# Side-chain swaps in a nanobody against an Anaerotignum metallo-beta-lactamase domain protein

The starting design is a 124-residue nanobody modelled against a metallo-beta-lactamase domain-containing protein from Anaerotignum sp. All structures and binding outcomes here are computed predictions, not measurements.

Target sequence: MEEILKETQYNEMHIKFIILSHAHFDHLGISAELQEKFRIPCYVHINDKRMLMHADMYAQRFAGCRVKIPKEISFYDSDKLFVFGEESFSVIHTPGHSEGGVCIIFNNFIFTGDTLLFESIGRTDLPTGNMKHLSQSIKKIFELSSDHMLIFPGHGGNWSIYEAKKWWNENKHIYINNSLGFD

Starting binder: QVQLQESGGGLVQAGGSLRLSCAASEHNFSILTTGWFRQAPGKEREFVAAINLIKRAAYYADSVKGRFTISRDNAKRTQYLQMSSLKPEDTAVYYCAAGEDWRDYDSPEKYDYWGQGTQVTVSS

Backbone model:
Amino acid sequence: MEEILKETQYNEMHIKFIILSHAHFDHLGISAELQEKFRIPCYVHINDKRMLMHADMYAQRFAGCRVKIPKEISFYDSDKLFVFGEESFSVIHTPGHSEGGVCIIFNNFIFTGDTLLFESIGRTDLPTGNMKHLSQSIKKIFELSSDHMLIFPGHGGNWSIYEAKKWWNENKHIYINNSLGFD
Amino acid sequence: QVQLQESGGGLVQAGGSLRLSCAASEHNFSILTTGWFRQAPGKEREFVAAINLIKRAAYYADSVKGRFTISRDNAKRTQYLQMSSLKPEDTAVYYCAAGEDWRDYDSPEKYDYWGQGTQVTVSS
Repeated sequence: MEEILKETQYNEMHIKFIILSHAHFDHLGISAELQEKFRIPCYVHINDKRMLMHADMYAQRFAGCRVKIPKEISFYDSDKLFVFGEESFSVIHTPGHSEGGVCIIFNNFIFTGDTLLFESIGRTDLPTGNMKHLSQSIKKIFELSSDHMLIFPGHGGNWSIYEAKKWWNENKHIYINNSLGFD
Repeated sequence: QVQLQESGGGLVQAGGSLRLSCAASEHNFSILTTGWFRQAPGKEREFVAAINLIKRAAYYADSVKGRFTISRDNAKRTQYLQMSSLKPEDTAVYYCAAGEDWRDYDSPEKYDYWGQGTQVTVSS
């Protein structure tokens, strides 16, 4: 889905910018290459700045590889609404998997990065992870979404907000009690 | 730097209609809520309607529900308040507002930008 939409948009419209869902080194992928090719800004939430600046060190240390960091980075510290023509999408801060994790909300679907996955949630035991923040972020996702919307996570299968709300209501206590101790 | 400008106010007979407009001077990516408030003489500024721009949902005060409609044209950076079945108690100065906080849409203190207001007068 994402690759097809990217190719269609490239052929029919200009790519204007790149938005990272978070700055773990394994999610930087092609961002530096795309920025270099198209000379466009890369947006990253400010709370992931430190992680981003150290991403190559983390990649070497934990995966034995190198990653490129985009050279032109625009940091922001609040939720944003991007408008172009009659279309719009929102970038909302959803920390927990990382301090600077975000979700991207369109009219009928939401990209959740590693915050909310298919029948799972992002891990919170990595640097800047926080289960209390992640739980709050999941509530925020549901508050800002409609039941019919599709969720496209950073990993795994897709599902609807309706299905995710039901799953979370049935399972949240398992994650909260085990990760944060008892209330 | 965002400046909001209302237009469309005036005098109208009870049962009539007006459409208020509010144009923003520039795009602001941090604006996540737009709204309308009103203030009658001697009263507190009260909530009329708002749009959560993320969820694309409209909210209305009970006193105007079913009679007023809020909408937005993103390309023109303009929001509208269509007022129908107007009553004398709708007489007020109407203010356009925009804010970065999307949760407390009915609280005027949560809005960051305000217009100067436009008078609506509904005669009996």

Numbering is sequential along each chain, not by an antibody scheme. The binder's CDR1 lies along the target strand from Lys80 to Val83, with framework Asn74 also resting on Val83. CDR2 spans target Leu81, Ser88, Ser90, Asn107 and Leu144. In CDR3, Trp102 hydrogen-bonds to target Asp79 and lies against the helix bearing Lys140, Glu143 and Leu144, while Arg103 pairs with Glu143.

Every swap is in the binder. Each variant is built on and compared with the template, the best design so far.

## 1. L53F and I54L

In CDR2, Leu53 rests on target Leu81, and Ile54 on target Ser90, Ile92 and Leu144. The pair is predicted to be strongly affinity-reducing, and the template stands. No reliable pose emerges. Both replacements are hydrophobic, which suggests that shape matters here as well as oiliness.

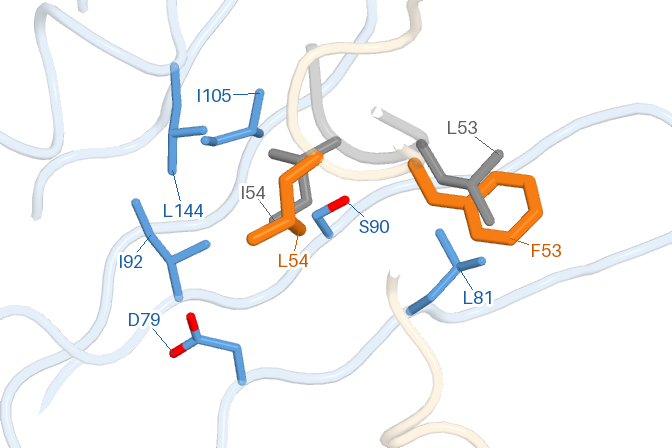
I54L and L53F near target Leu81, Ser90, Ile92 and Leu144, with old side chains in gray, new ones in orange and target residues in blue. Each close-up shows one of several predicted models, with close polar atoms joined by dashes; the text counts only contacts that most of the models share.

## 2. L32F and K55P

CDR1 Leu32 lies against target Asp79, Lys80 and Leu81, and CDR2 Lys55 against target Leu144. With these swaps, the modelled complex weakens sharply, and neither is kept. The binder cannot be placed with confidence. The aromatic ring may crowd the strand, or proline may distort CDR2.

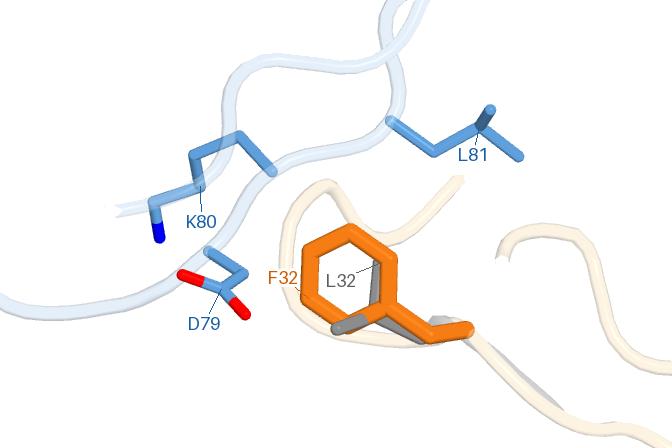
L32F overlaid on the template's pose, beside target Asp79, Lys80 and Leu81.

## 3. F29P and I54T

CDR1 Phe29 contacts target Lys80 and Phe82 and forms a main-chain hydrogen bond with Leu81. Binder Ile54 sits on target Ser90, Ile92 and Leu144. This variant's predicted grip is tighter than before, and it becomes the template.

Pro29 keeps the Lys80 contact and the main-chain bond. Thr54 hydrogen-bonds to target Ser90 and packs against Ile105 and Leu144. Binder His27 gains contact with target Leu81 as Leu32 loses it, and binder Arg56 reaches the backbone of target Phe106. Proline may stiffen CDR1, and threonine suits a partly polar patch, but their contributions are not separated here.

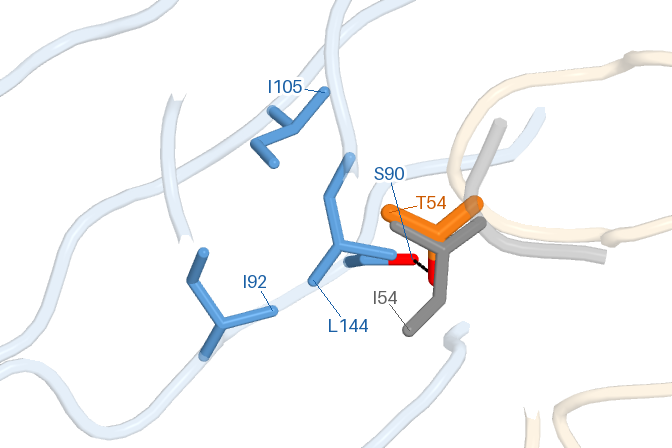
I54T among target Ser90, Ile92, Ile105 and Leu144.

## 4. P29V and I31F

Binder Pro29 contacts target Lys80 and bonds to the Leu81 backbone, while CDR1 Ile31 only grazes Leu81. The result is likely a much poorer binder than the template and is set aside.

Val29 rests on Leu81 without the main-chain bond, and Phe31 remains peripheral. Binder His27 loses its packing and hydrogen bond with Leu81, and Ser30 its bond to Lys80. CDR1 appears to have slipped out of alignment with the target strand.

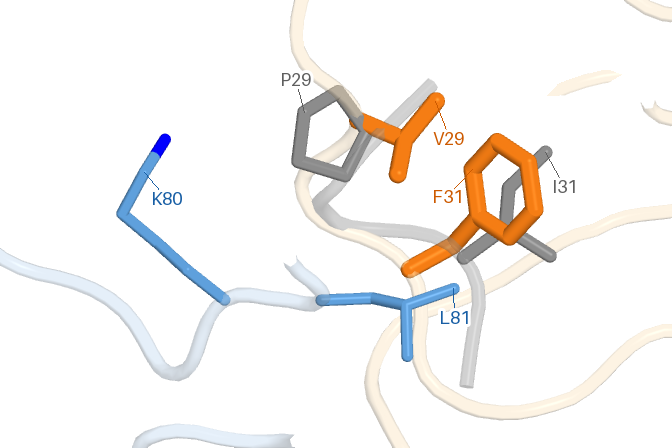
P29V and I31F beside target Lys80 and Leu81.

## 5. N52E and R103S

CDR2 Asn52 brushes target Leu144, and CDR3 Arg103 forms a salt bridge with target Glu143. The prediction for this pair is affinity-reducing, so the template is retained.

Glu52 stays marginal, Ser103 has no lasting contact, and binder Arg56 loses its bond to target Phe106. The missing salt bridge is a plausible cause, though the added negative charge may contribute.

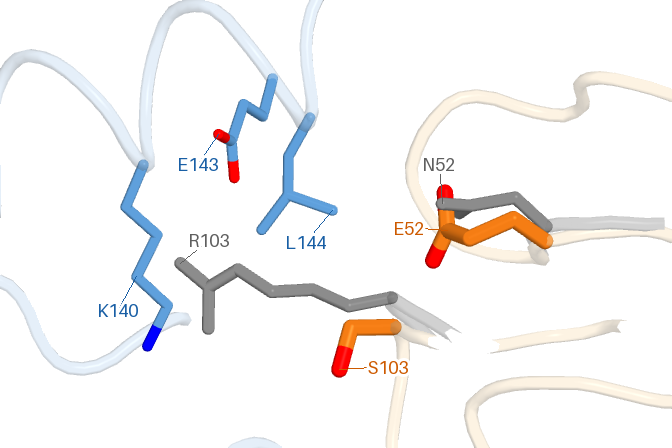
R103S and N52E near target Lys140, Glu143 and Leu144.

## 6. P29S and I31T

Binder Pro29 holds target Lys80 and the Leu81 backbone, with Ile31 at the fringe of Leu81. Owing to these swaps, the complex is predicted to weaken greatly, and both are dropped. No dependable pose is found. Two small polar residues may leave CDR1 too flexible to align with the strand.

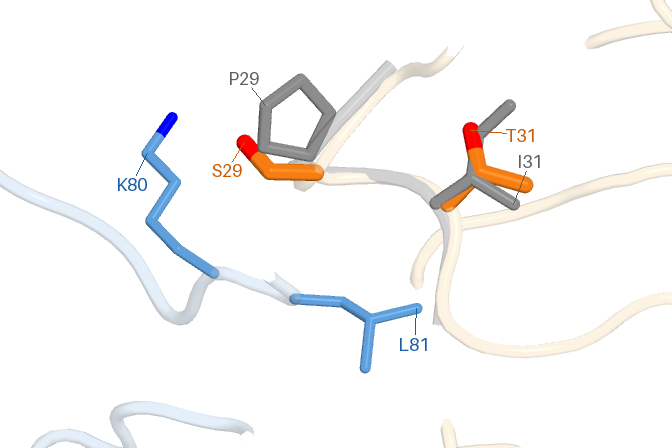
P29S and I31T overlaid on the template's pose, beside target Lys80 and Leu81.

## 7. N52G and L53I

Binder Asn52 makes slight contact with target Leu144, and Leu53 leans on target Leu81. The variant's computed grip is far looser than before, leaving the template unchanged. Its placement is uncertain. Glycine could loosen CDR2, or isoleucine's branch near the backbone could spoil the fit against Leu81.

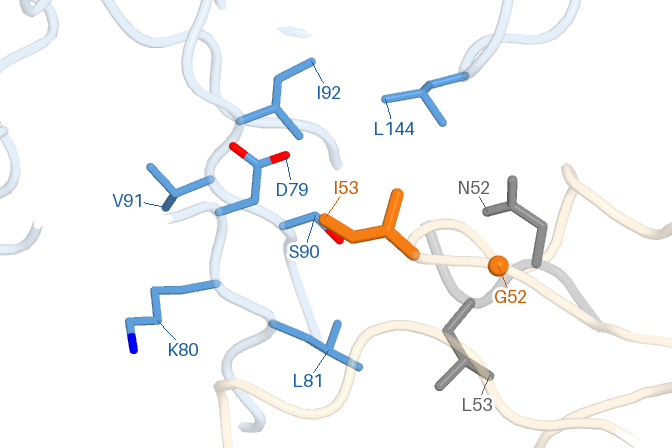
L53I and N52G near target Leu81, Ser90, Ile92 and Leu144.

## 8. P29L and T54Q

Binder Pro29 sits at target Lys80 and Leu81, while Thr54 bonds to target Ser90 and contacts Ile105 and Leu144. These swaps likely give a far poorer binder and are not adopted. There is no trustworthy pose. Leucine lacks proline's backbone restraint, and glutamine may be too long for the space threonine fills.

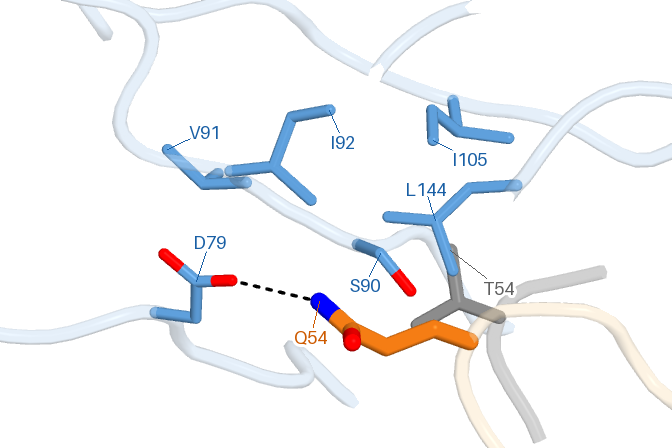
T54Q near target Ser90, Ile92, Ile105 and Leu144.

## 9. T54I and P108A

Binder Thr54 hydrogen-bonds to target Ser90 and touches Ile105 and Leu144, whereas CDR3 Pro108 has no stable target contact. The pair is predicted to be roughly affinity-neutral, and the template stays.

Ile54 returns to target Ser90, Ile92 and Leu144, and Ala108 remains unengaged. Binder His27 no longer packs against Leu81, and Arg56 releases Phe106. Unless P108A masks a cost, threonine's hydrogen bond is dispensable, which points to Pro29 as the likelier source of the gain in variant 3.

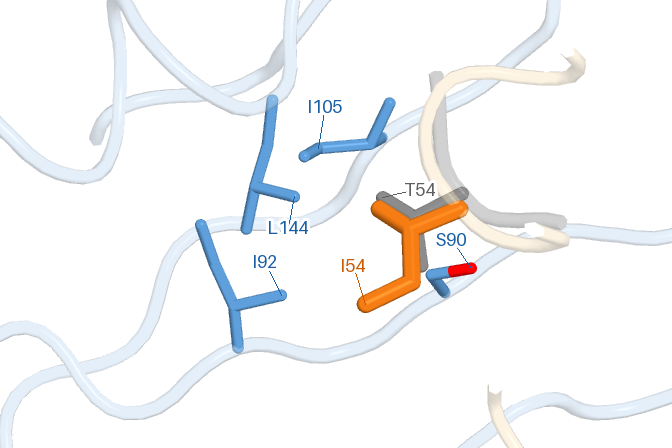
T54I among target Ser90, Ile92, Ile105 and Leu144.

## 10. P29E and S30Y

Binder Pro29 contacts target Lys80 and Leu81, and neighboring Ser30 hydrogen-bonds to Lys80. With both replaced, the predicted complex weakens markedly, and the variant is discarded. No pose is well supported. Any attraction between glutamate and Lys80 apparently cannot offset the loss of proline, the bulk of tyrosine, or both.

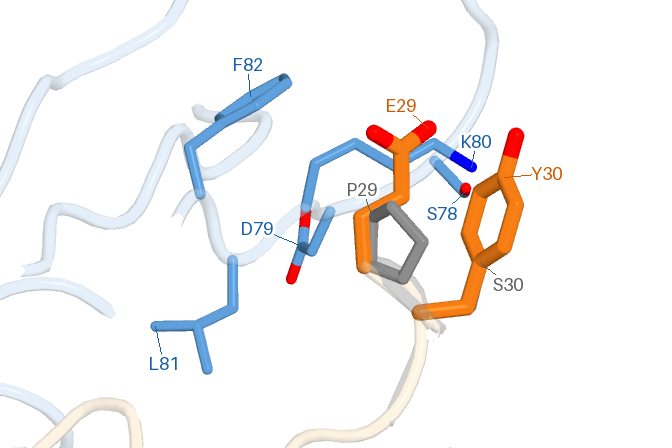
S30Y and P29E overlaid on the template's pose, along target Ser78 to Phe82.

## 11. T33V and E100K

Neither CDR1 Thr33 nor CDR3 Glu100 makes lasting contact with the target. The variant's modelled grip is tighter than before, and both swaps enter the template. Val33 and Lys100 make no steady contact either, so the contacts do not explain the gain. An effect on loop shape or overall charge is possible.

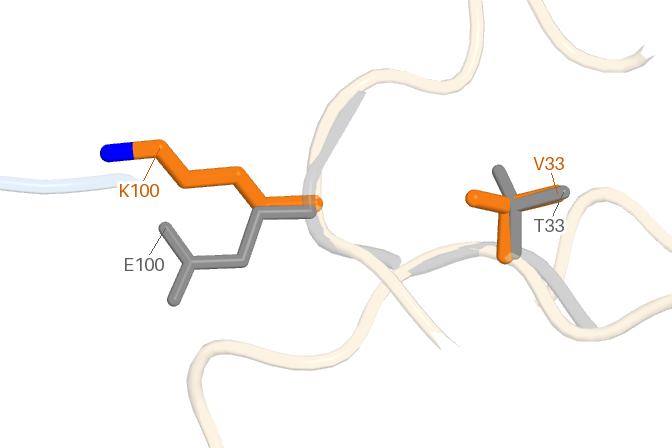
T33V and E100K, with no target residue close enough to be drawn.

## 12. L32R and R56S

Binder Leu32 rests on target Asp79 and Lys80. CDR2 Arg56 hydrogen-bonds to the side chain of target Ser88 and the backbones of Ser88 and Phe106, and lies against Asn107. This is likely a much poorer binder than the template, which stands. The model settles on no clear pose. Serine is probably too short to reproduce arginine's network, and Arg32 may be repelled by Lys80.

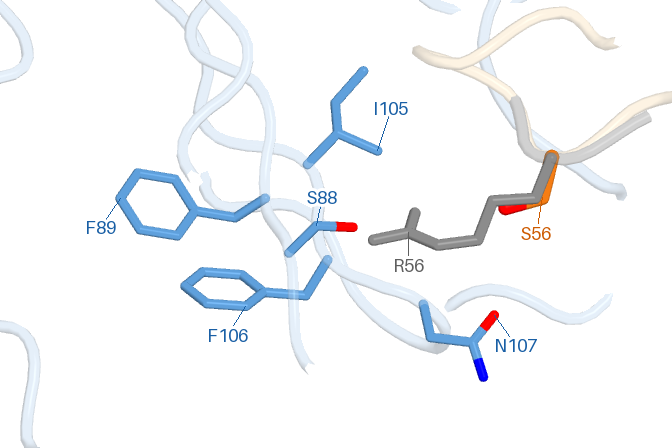
R56S overlaid on the template's pose, near target Ser88, Phe106 and Asn107.

## 13. S30G and L32Q

Binder Ser30 bonds to target Lys80, and Leu32 covers Asp79 and Lys80. These swaps are computed to be strongly affinity-reducing and are left behind. The binding position is unresolved. Glycine removes a hydrogen-bonding hydroxyl and glutamine replaces a nonpolar surface, either of which could undermine CDR1.

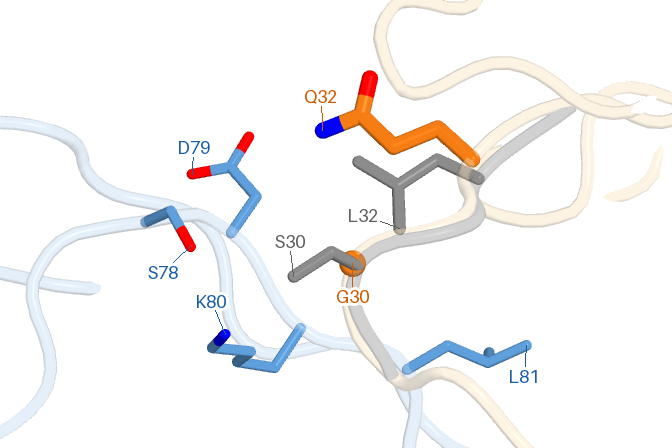
L32Q and S30G overlaid on the template's pose, along target Ser78 to Leu81.

## 14. S30D and S107I

Binder Ser30 hydrogen-bonds to target Lys80, while the binder's CDR3 Ser107 has no persistent contact. Owing to this pair, the predicted complex strengthens, and the variant becomes the template.

Asp30 forms a salt bridge with target Lys80 and a hydrogen bond with Ser78, and binder Leu32 regains Leu81. A short acidic side chain complementing the lysine is the most direct explanation. Ile107 stays off the interface, although an indirect contribution is not excluded.

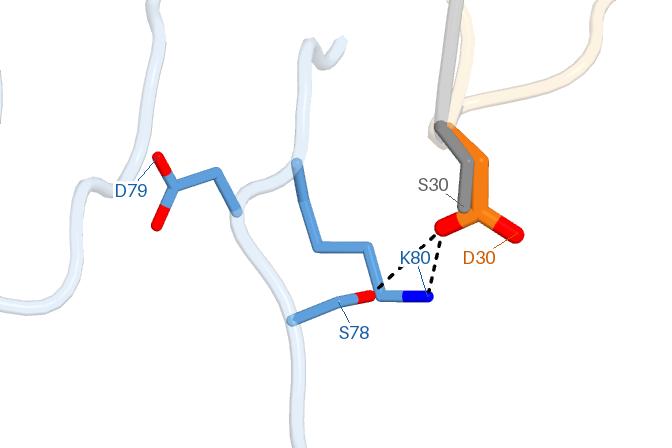
S30D beside target Ser78, Asp79 and Lys80.

## 15. L32G and R103Y

Binder Leu32 spans target Asp79, Lys80 and Leu81, and Arg103 pairs with target Glu143. The variant's expected grip is much looser than before, so it is not carried forward. No convincing pose results. Glycine offers no side chain for packing and tyrosine no positive charge, so two separate anchors are probably lost together.

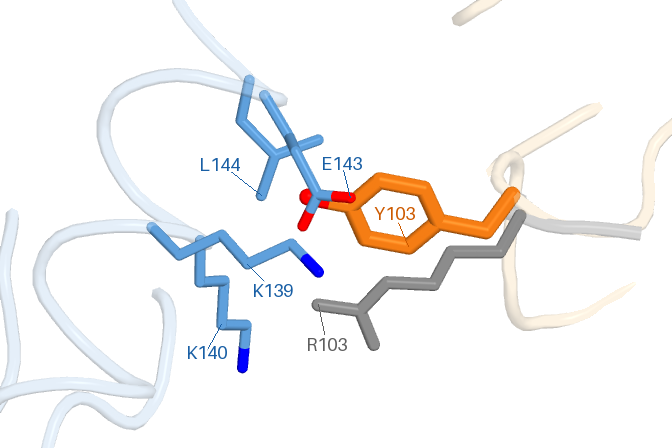
R103Y overlaid on the template's pose, near target Lys140, Glu143 and Leu144.

## 16. K55Y and R56N

Binder Lys55 lies against target Leu144, and Arg56 engages target Ser88, Phe106 and Asn107. The result is likely a far poorer binder, and the template is kept.

The nanobody adopts a different pose, with Tyr55 against target Lys49, Met53 and Phe75 and hydrogen-bonded to the Ile73 backbone. Asn56 has no steady partner. Losing arginine's network may release the original site, and the new contacts do not appear to compensate.

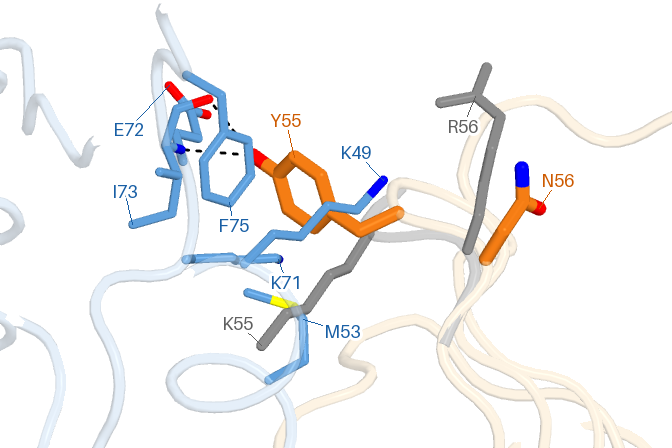
K55Y and R56N with the template overlaid on the variant's pose, near target Lys49, Met53, Ile73 and Phe75.

## 17. L32R and T54M

Binder Leu32 contacts target Asp79 through Leu81, and Thr54 sits among target Ser90, Ile105 and Leu144. The pair is predicted to be strongly affinity-reducing and is not retained. No pose is reliable. L32R recurs from variant 12, which casts suspicion on it, but methionine may also overfill position 54.

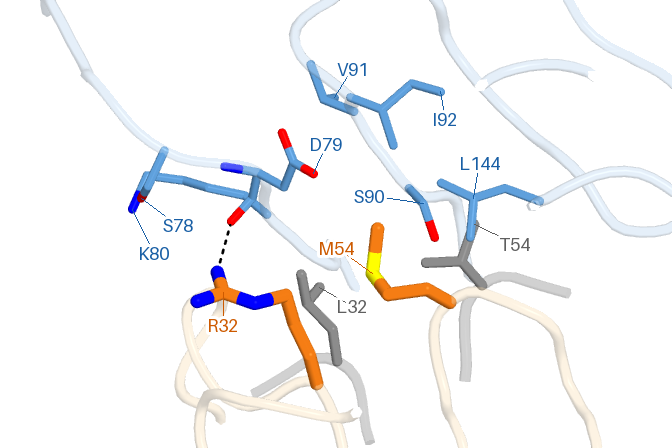
T54M and L32R near target Asp79, Lys80, Ser90, Ile92 and Leu144.

## 18. L32E and L53D

Binder Leu32 and Leu53 both contact target Leu81, and Leu32 also touches Asp79 and Lys80. With these swaps, the modelled complex weakens severely, and the template stands. The binder has no well-defined placement. Two carboxylates are probably poor partners for nonpolar Leu81, particularly with acidic Asp79 nearby.

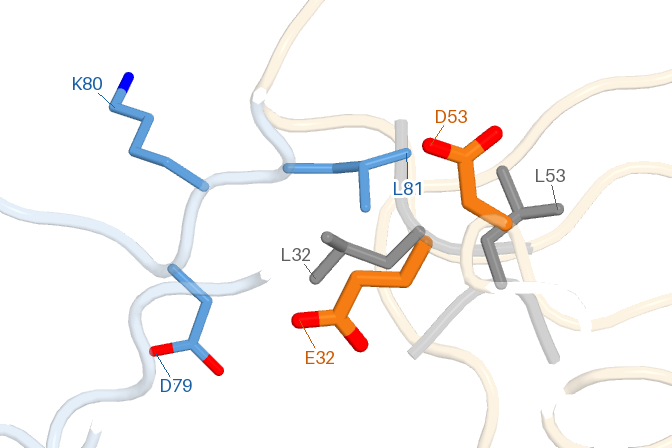
L32E and L53D overlaid on the template's pose, beside target Asp79, Lys80 and Leu81.

## The final design

Variant 14 is the best overall, carrying F29P, S30D, T33V, I54T, E100K and S107I. It is predicted to bind far better than the starting design, with a confidently modelled interface.

Final binder: QVQLQESGGGLVQAGGSLRLSCAASEHNPDILVTGWFRQAPGKEREFVAAINLTKRAAYYADSVKGRFTISRDNAKRTQYLQMSSLKPEDTAVYYCAAGKDWRDYDIPEKYDYWGQGTQVTVSS

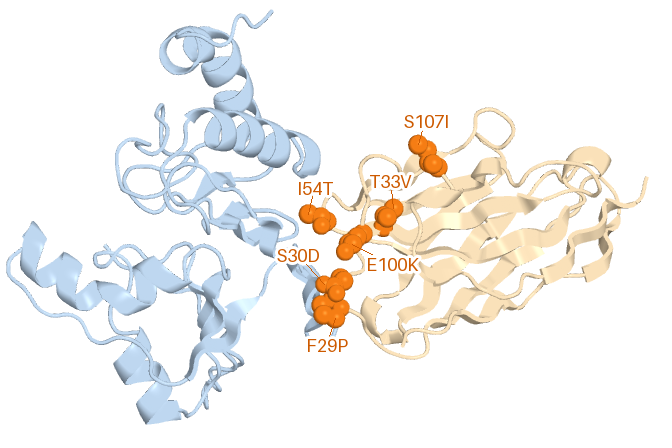
The final complex, with the target in pale blue, the binder in pale orange and side chains that differ from the start as orange spheres.

## What the predictions favor

Along the target's Lys80 to Val83 strand, the predictions favor a well-aligned CDR1: His27 against Leu81 and Val83, proline at 29 with its main-chain bond to Leu81, and aspartate at 30 facing Lys80 and Ser78. Binder positions 32 and 53 favor leucine against target Leu81. Every variant replacing either one is predicted to bind far worse, even with another hydrophobic residue.

At target Ser90 and Leu144, binder position 54 appears to want a compact side chain branched near the backbone, either threonine or isoleucine. Binder Lys55 lies on Leu144, and Arg56 supplies the reach and hydrogen-bond donors for the target's Ser88 and Phe106 backbones. On the target helix, binder Trp102, which is never varied, provides broad packing, and Arg103 a positive partner for Glu143. Val33, Lys100 and Ile107 accompany predicted gains without a direct interface role.

Because all swaps come in pairs, single-residue preferences remain inferences. With that limit, the predictions argue against giving up Pro29, placing charge or aromatic bulk at 32 or 53, using leucine, glutamine or methionine at 54, and removing either interface arginine.